# Fitting a helical minibinder to an MJ1316 domain

An exposed β-sheet poses a mixed chemical problem. A binder must cover its aliphatic and aromatic side chains while leaving nearby charges and backbone groups either paired or open to water. Here the strands and adjoining loops belong to the MJ1316 RNA cyclic group end recognition domain-containing protein from the TACK group, and the binder is a 69-residue helical miniprotein.

Target sequence, possibly one domain of the protein: MRKGKVRAILESMIWDARNRREDYRIIFRDRGMPNDVSEVRGDEIEVRSDRIVLRDGREIPHHRIIAIWRGNELLYIVHER

Starting binder: NKEVENMAELLRGILSDEQYERAKRYAKRLGMSFEEYVQEVMEEAKRRGYEGSPVGVAPIIDERTKRLQ

Structure prediction before any mutation:
Amino acid sequence: MRKGKVRAILESMIWDARNRREDYRIIFRDRGMPNDVSEVRGDEIEVRSDRIVLRDGREIPHHRIIAIWRGNELLYIVHER
Amino acid sequence: NKEVENMAELLRGILSDEQYERAKRYAKRLGMSFEEYVQEVMEEAKRRGYEGSPVGVAPIIDERTKRLQ
């Protein structure tokens, strides 16, 4: 199975010691929140092969992630149109 | 200015079309481009303690457009 961009970025966050997990912001679609998005820090999640697990136990599939930000860099964004 | 361009791109993915158009009109009234406006909002977000929080920037964008009402 080919890795998606989201999975590759999250694996890099986990395994490359030069990356600081607390600098990552993972933005995902979350109906009911302002702008229907929420964010979590990279150090607040567990990364699985096809999803992330939040501290409250919610599991967010990688395809619901719409952007990944690190420091002042945009590492990933969904271009749906 | 790469940082501002990156944030502007992210905001286009978060903001509704209506919010985006309001922000552009607001920036134009101030004599600035949308990217220039985003830069000011990013500086305000830092002052409020939201440095490194893109989702925190989006509400500030729309908050200011409402104050001109």
């Amino acid at each position: 199975m080919r890795k998606g961009k989201v999975r590759a970025i999250l694996e890099s966050m986990i395994w490359d010691a030069r990356n600081r997990r607390e600098d990552y912001r993972i933005i995902f679609r979350d109906r009911g929140m302002p702008n229907d998005v929420s964010e979590v820090r990279g150090d607040e999640i567990e990364v699985r092969s096809d999803r992330i697990v939040l501290r409250d136990g919610r599991e967010i599939p990688h395809h619901r992630i719409i952007a990944i930000w690190r420091g002042n860099e945009l590492l990933y964004i969904v271009h749906e149109r | 200015n790469k940082e501002v361009e990156n944030m502007a791109e992210l905001l286009r993915g978060i903001l509704s079309d209506e919010q985006y158009e309001r922000a552009k009109r607001y920036a134009k009234r101030l004599g600035m481009s949308f990217e220039e406006y985003v830069q000011e909002v990013m500086e305000e977000a830092k002052r409020r303690g939201y440095e490194g929080s893109p989702v925190g920037v989006a509400p500030i964008i729309d908050e200011r457009t409402k104050r001109l009402q």

All structures and binding effects described here are computed, not measured. Each variant is made from, and compared with, the working design, meaning the best so far. Residues belong to the binder unless marked as the target's.

## Variant 1: E3L/E9K

In helix 1, Glu3 rests against target Asn72, and Glu9 against target Leu74. The prediction flags a possible loss of affinity, so the starting design stays.

Leu3 reaches target Trp69, and Lys9 forms a salt bridge with target Glu80. These gains may be outweighed by losses elsewhere, including the hydrogen bond from Asn6 to the target Asn72 backbone and the packing of Leu10 against target Leu74.

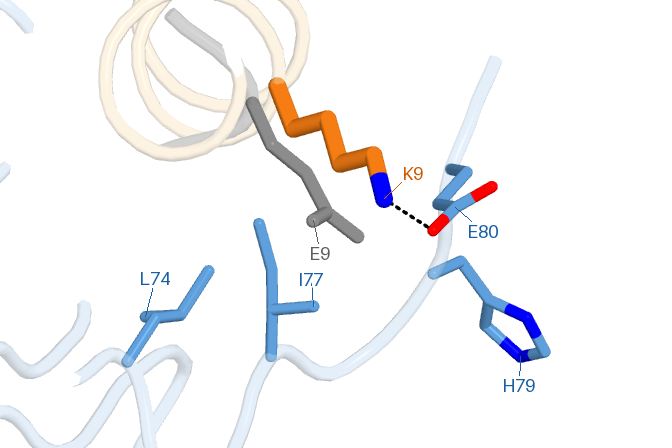
E9K, with the old side chain gray, the new one orange, and target Leu74, Ile77, His79 and Glu80 blue. Throughout, dashed lines are the polar contacts of just the one model drawn; the discussion ignores those that don't recur across predictions.

## Variant 2: E9M/L10V

Glu9 and Leu10 both lie against target Leu74, and Leu10 also covers target Trp69. In the model, the pair seems to hurt binding and is dropped. No reliable bound arrangement emerges, so contacts cannot explain the loss.

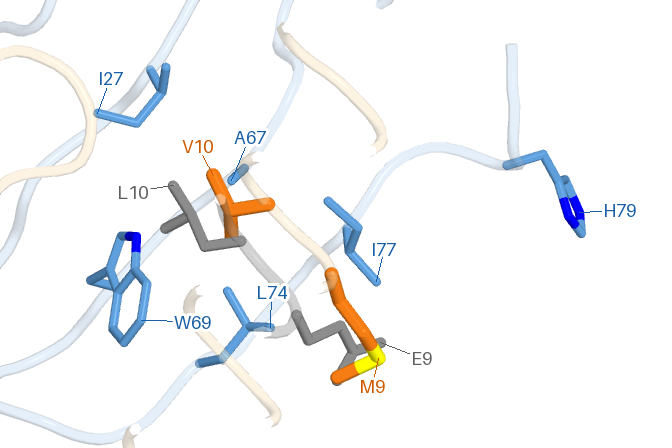
L10V and E9M, with target Ala67, Trp69, Leu74 and Ile77.

## Variant 3: E3T/E9H/I14S

Along helix 1, Glu3, Glu9 and Ile14 meet target Asn72, Leu74 and Asn35, respectively. These mutations greatly weaken predicted affinity and are discarded. The binder's placement is uncertain, although losing isoleucine's nonpolar surface could contribute.

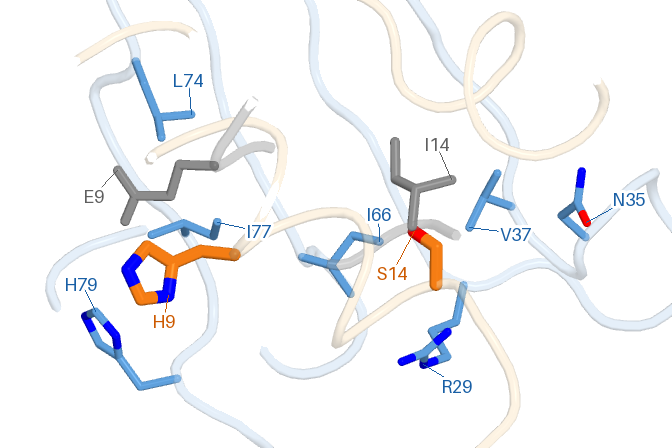
E9H and I14S, with target Asn35, Val37, Leu74 and Ile77.

## Variant 4: N6D/P54S

Asn6 touches target Trp69 and hydrogen-bonds to the target Asn72 backbone. Pro54, in helix 4, sits against target Arg25 and Trp69. After these mutations, the binder is expected to bind more loosely, and neither is kept.

Asp6 contacts target Leu74 but loses the hydrogen bond, consistent with a carboxylate's inability to donate one. Ser54 only grazes target Ile27 and Glu39. Either mutation could be responsible.

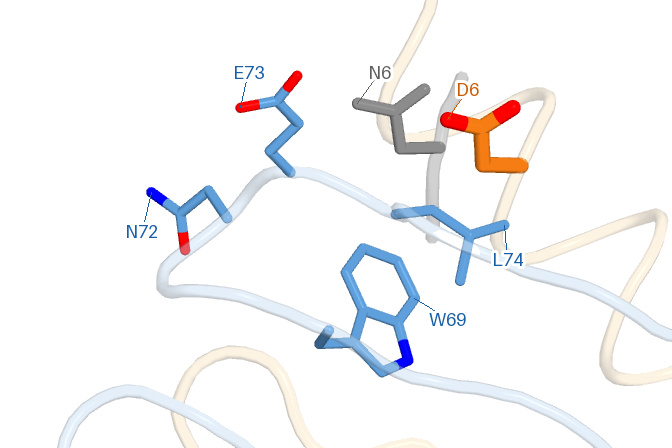
N6D, with target Trp69, Asn72, Glu73 and Leu74.

## Variant 5: L10V/G13R

Leu10 covers target Trp69 and Leu74, while Gly13, a helical turn away, scarcely reaches target Arg29 and Ile77. The prediction signals a possible affinity gain, and this becomes the working design.

Val10 settles against target Ala67, Leu74 and Ile77. Arg13 lies along target Ile77 and Val78, hydrogen-bonds to the latter's backbone, and makes a backbone hydrogen bond with target Arg29. Asp17 also pairs with target Arg81. Arginine's aliphatic stem and polar tip plausibly suit this mixed surface, though neither mutation is tested alone.

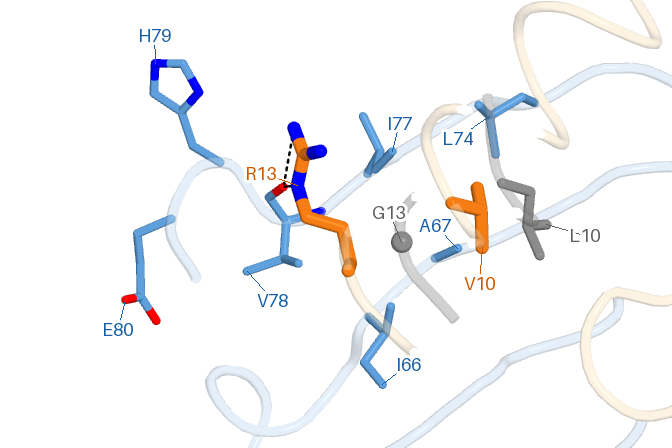
G13R and L10V, with target Ala67, Leu74, Ile77 and Val78.

## Variant 6: E9D/I14Y/Q19F

Ile14 now rests on target Val37. Glu9 brushes target Ile77, and Gln19, in helix 2, brushes target Asn35. Modelled binding appears to suffer badly, and the variant is set aside. The new aromatic rings may be hard to accommodate, but there is no dependable complex in which to check.

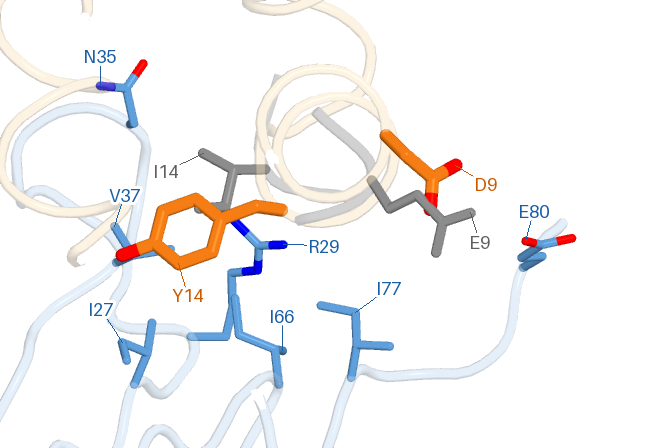
I14Y and E9D, with target Asn35, Val37, Ile77 and Glu80.

## Variant 7: E40R/G52K

Glu40, in helix 3, has no persistent target contact, and loop residue Gly52 skims target Arg25. The mutations sharply reduce computed affinity and are not retained. Both add positive charge, but with the binding geometry unresolved, the cause is unknown.

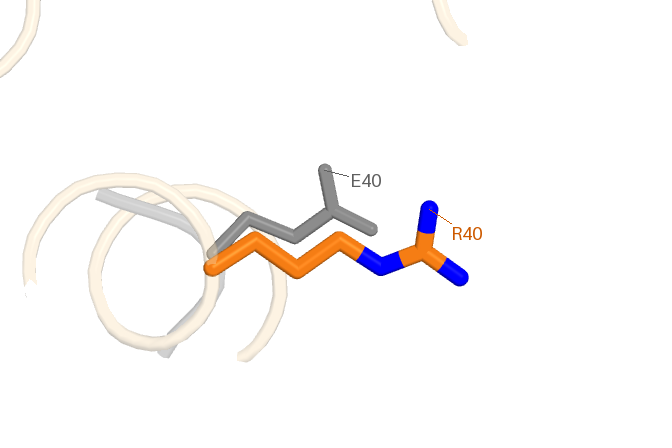
E40R, with the variant laid onto the earlier design's pose and no target residue close enough to draw.

## Variant 8: N6W/V55F/P59N

Asn6 contacts target Trp69 and Leu74. In helix 4, Val55 lies against target Ser38 and Glu39, while Pro59 just reaches target Asn35. With these mutations, the binder is predicted to hold far more loosely, so the working design stands. No trustworthy placement results, and crowding by the larger rings is only one possibility.

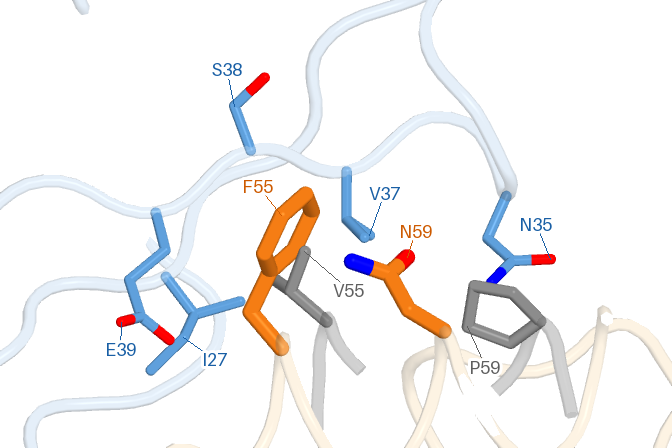
V55F and P59N, with target Asn35, Val37, Ser38 and Glu39.

## Variant 9: R13M/G52L

Arg13 engages target Arg29, Ile77 and Val78, whereas Gly52 lightly touches target Arg25. The calculation points to a possible large loss of affinity, and the pair is rejected.

Met13 meets target Ile77 and Arg81 but lacks arginine's hydrogen bonds, and Leu52 finds no lasting partner. This suggests that nonpolar length is insufficient at position 13, although Leu52 may share the blame.

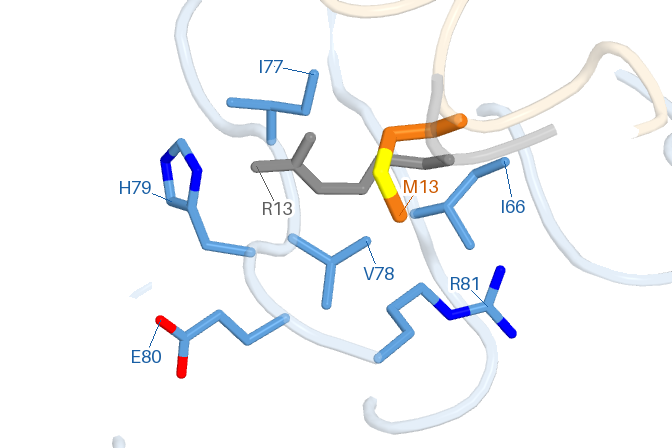
R13M, with target Ile77, Val78, Glu80 and Arg81.

## Variant 10: V55A/P59N

Val55 leans on target strand residues Ser38 and Glu39, and Pro59 grazes target Asn35. This pair seems to impair predicted binding and is left behind.

Ala55 makes a backbone hydrogen bond to target Glu39 but loses valine's packing, while Asn59 remains peripheral. A methyl group may be too small to cover the strand.

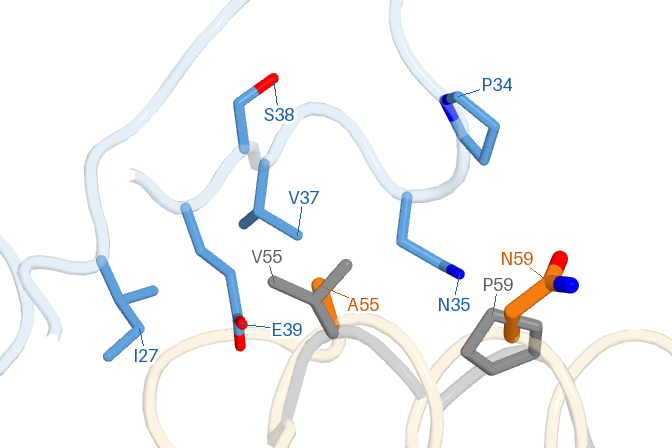
V55A and P59N, with target Pro34, Asn35, Ser38 and Glu39.

## Variant 11: E9L/D62Y

Glu9 has marginal contact with target Ile77, and Asp62, in helix 4, has no regular target partner. The mutations lower computed affinity and are not adopted.

Leu9 and Tyr62 merely brush target Ile77 and Asn35, and the salt bridge from Asp17 to target Arg81 disappears. The added hydrophobic surface probably stays largely exposed.

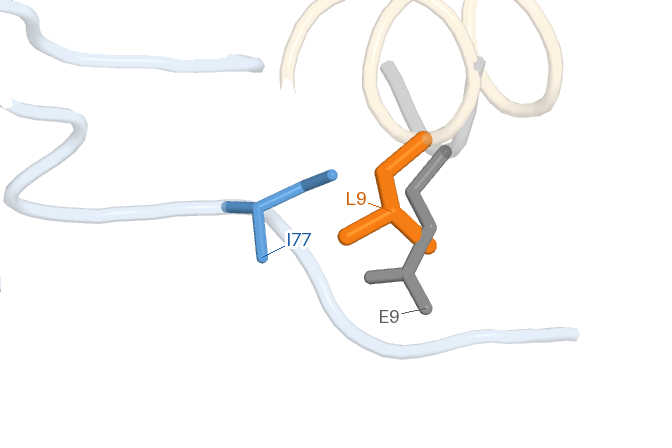
E9L, with target Ile77.

## Variant 12: E3V/P54S

Glu3 now only skims target Asn72, while Pro54 sits against target Ile27 and Trp69. After these mutations, the binder is expected to bind more tightly, and both enter the working design.

Val3 packs against target Asn72. Ser54 keeps the target Ile27 contact, hydrogen-bonds to target Trp69, and makes a backbone hydrogen bond to target Glu39. Serine offers a hydroxyl and a backbone NH, both absent from proline. P54S forms neither bond in variant 4, so any benefit probably depends on the surrounding sequence.

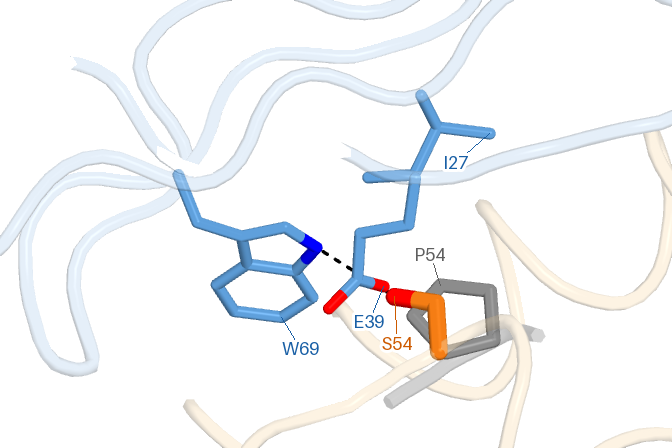
P54S, with target Ile27, Glu39 and Trp69.

## Variant 13: Y20F/G52K/P59Q

Tyr20, in helix 2, and Pro59 lack sustained target contacts, and Gly52 grazes target Arg25. The prediction flags a possible gain in affinity, and all three mutations are carried forward.

Lys52 rests against target Gly71, and Ile14 gains a backbone hydrogen bond to target Asn35. Phe20 and Gln59 remain unengaged. The new loop contact may help, but G52K also appears in the much poorer variant 7 and cannot take sole credit.

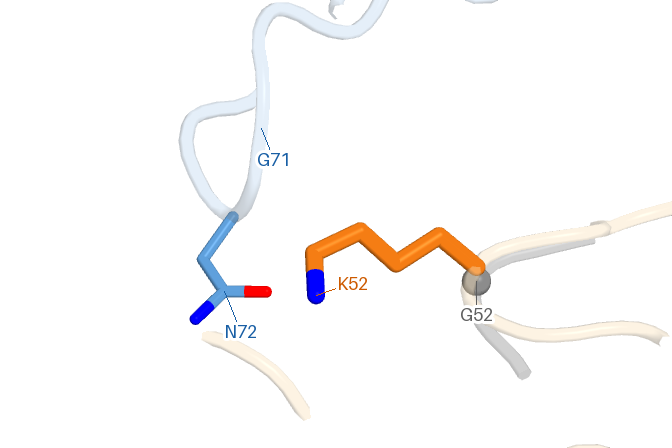
G52K, with target Gly71 and Asn72.

## Variant 14: K66E/R67N

Lys66 and Arg67 occupy the binder's C-terminal loop, with no stable hold on the target. The pair seems neutral for modelled binding, so the working design is unchanged.

Neither new residue engages the target, and Asp62 replaces Ile14 as a hydrogen-bond partner of target Asn35. Charge at these tail positions may matter little.

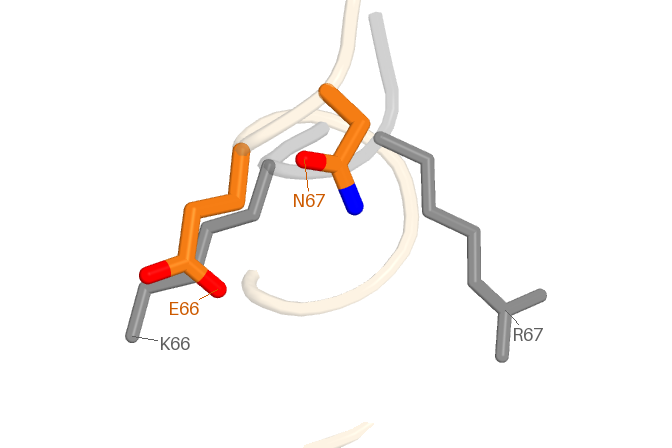
K66E and R67N, with no target residue near enough to show.

## Variant 15: E9H/R13V/S54L

Glu9 brushes target Ile77, Arg13 spans target Ile66, Ile77 and Val78, and Ser54 hydrogen-bonds to target Glu39 and Trp69. The mutations severely weaken predicted affinity and are discarded.

His9 and Val13 both contact target Ile77, but arginine's reach and its bond to the target Val78 backbone are gone. Leu54 loses the bond to target Trp69. Nonpolar contact apparently fails to replace these polar interactions.

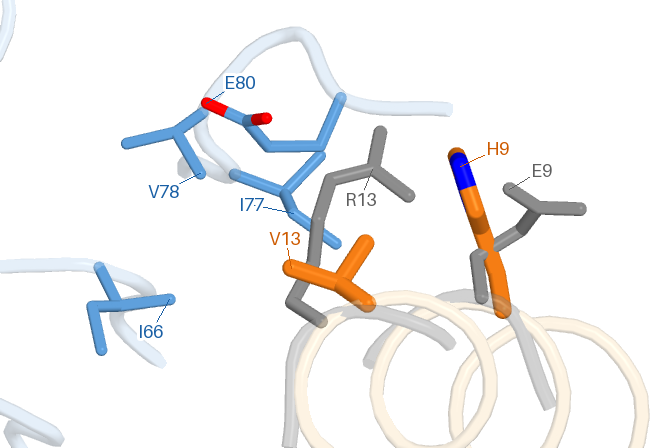
R13V and E9H, with target Ile66, Ile77, Val78 and Glu80.

## Variant 16: Y37F/R67N/L68F

Tyr37 lies in helix 3, and Arg67 and Leu68 in the tail, all without consistent target contact. With these mutations, the binder is predicted to hold more tightly and becomes the working design.

The new side chains also stay off the interface, while Arg12 gains a salt bridge with target Glu80. An indirect effect on the fold is possible, but the contacts do not show how.

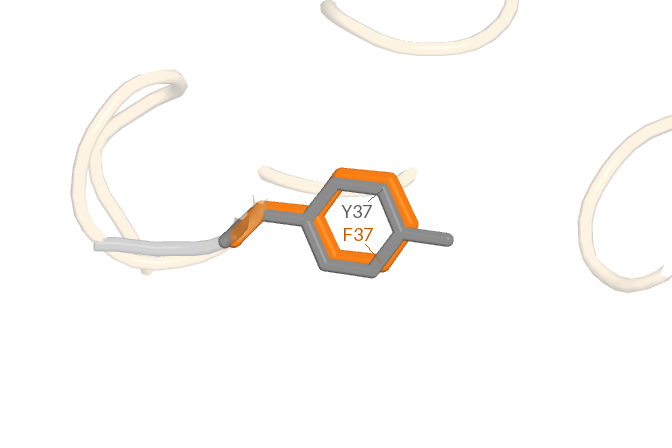
Y37F, with no target residue within drawing distance.

## Variant 17: R13P/E40Y/S54F

Arg13 stretches across target Ile66, Ile77, Val78 and Glu80. Ser54 meets target Ile27, Glu39 and Trp69, and Glu40 remains outside the interface. The calculation signals a possible steep loss of affinity, and the variant is dropped.

Pro13 retains only target Ile66 and the backbone bond with target Arg29. Phe54 touches target Trp69 without hydrogen bonding, and Met7, Arg12 and Lys52 lose contacts. Proline may also distort helix 1.

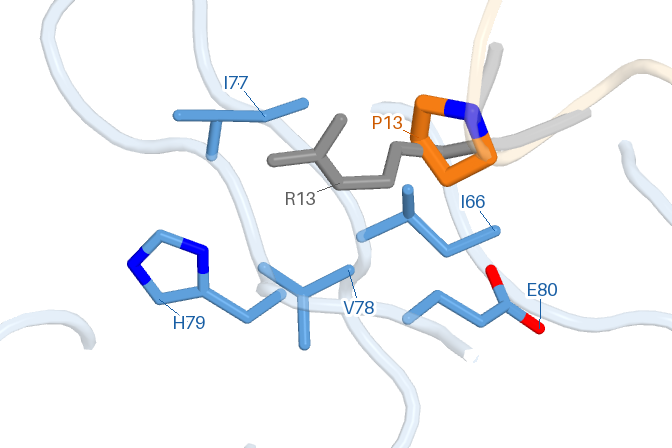
R13P, with target Ile66, Ile77, Val78 and Glu80.

## Variant 18: N6S/S54Q

Asn6 lies against target Trp69 and Leu74, and Ser54 hydrogen-bonds to the same tryptophan. The pair seems to hurt predicted binding greatly and is not kept.

Ser6 preserves asparagine's partners, but Gln54 trades the tryptophan hydrogen bond for packing. Met7 loses target Trp69, and Lys52 loses target Gly71. Glutamine is polar, so size may matter as well as polarity at position 54.

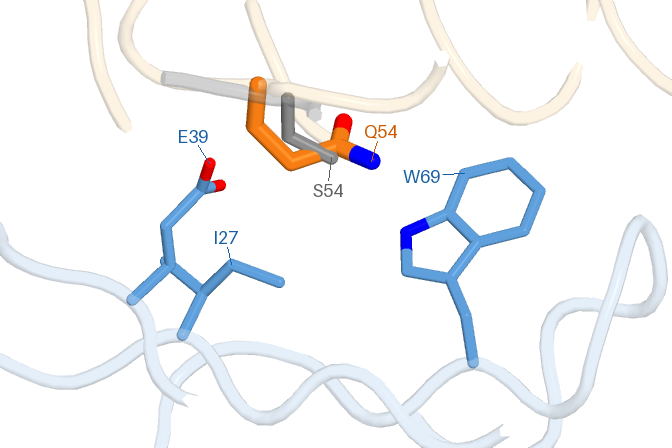
S54Q, with target Ile27, Glu39 and Trp69.

## What the target wants from a binder

Variant 16 is the best design overall, with predicted binding far better than the start's and a confidently modelled interface. It carries E3V/L10V/G13R/Y20F/Y37F/G52K/P54S/P59Q/R67N/L68F.

Final binder: NKVVENMAEVLRRILSDEQFERAKRYAKRLGMSFEEFVQEVMEEAKRRGYEKSSVGVAQIIDERTKNFQ

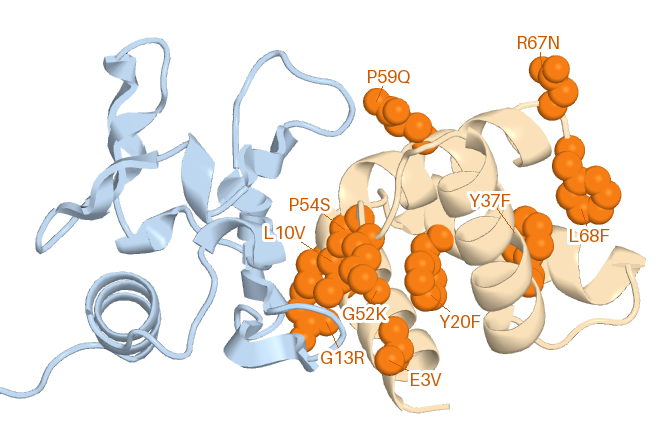
The final complex, with the target pale blue, the binder pale orange, and side chains that differ from the start as orange spheres.

The predictions favor an interface carried by helix 1 and the start of helix 4. Because mutations always come in groups, preferences at single positions remain inferences.

In helix 1, Asn6, Met7 and a compact Val10 cover the hydrophobic patch around target Trp69 and Leu74, flanked by Val3 on target Asn72 and Ile14 on target Val37. Position 13 favors arginine, which can both cross target Ile66 and Ile77 and donate a hydrogen bond to the target Val78 backbone. Beside it, Arg12 pairs with target Glu80.

Around the start of helix 4, Lys52 meets target Gly71 and Asn72, while Ser53 and the backbones of Ser54 and Val55 hydrogen-bond to target Glu39. In this setting, position 54 favors a small hydroxyl-bearing side chain that can bond to target Trp69, and position 55 favors valine's intermediate bulk over alanine or phenylalanine.

The predictions argue against replacing Arg13 with a nonpolar residue, enlarging Ser54, or exchanging Ile14 for serine or tyrosine. They also give no reason to alter Asn6, Glu9 or Glu40, since every variant that does so fares worse.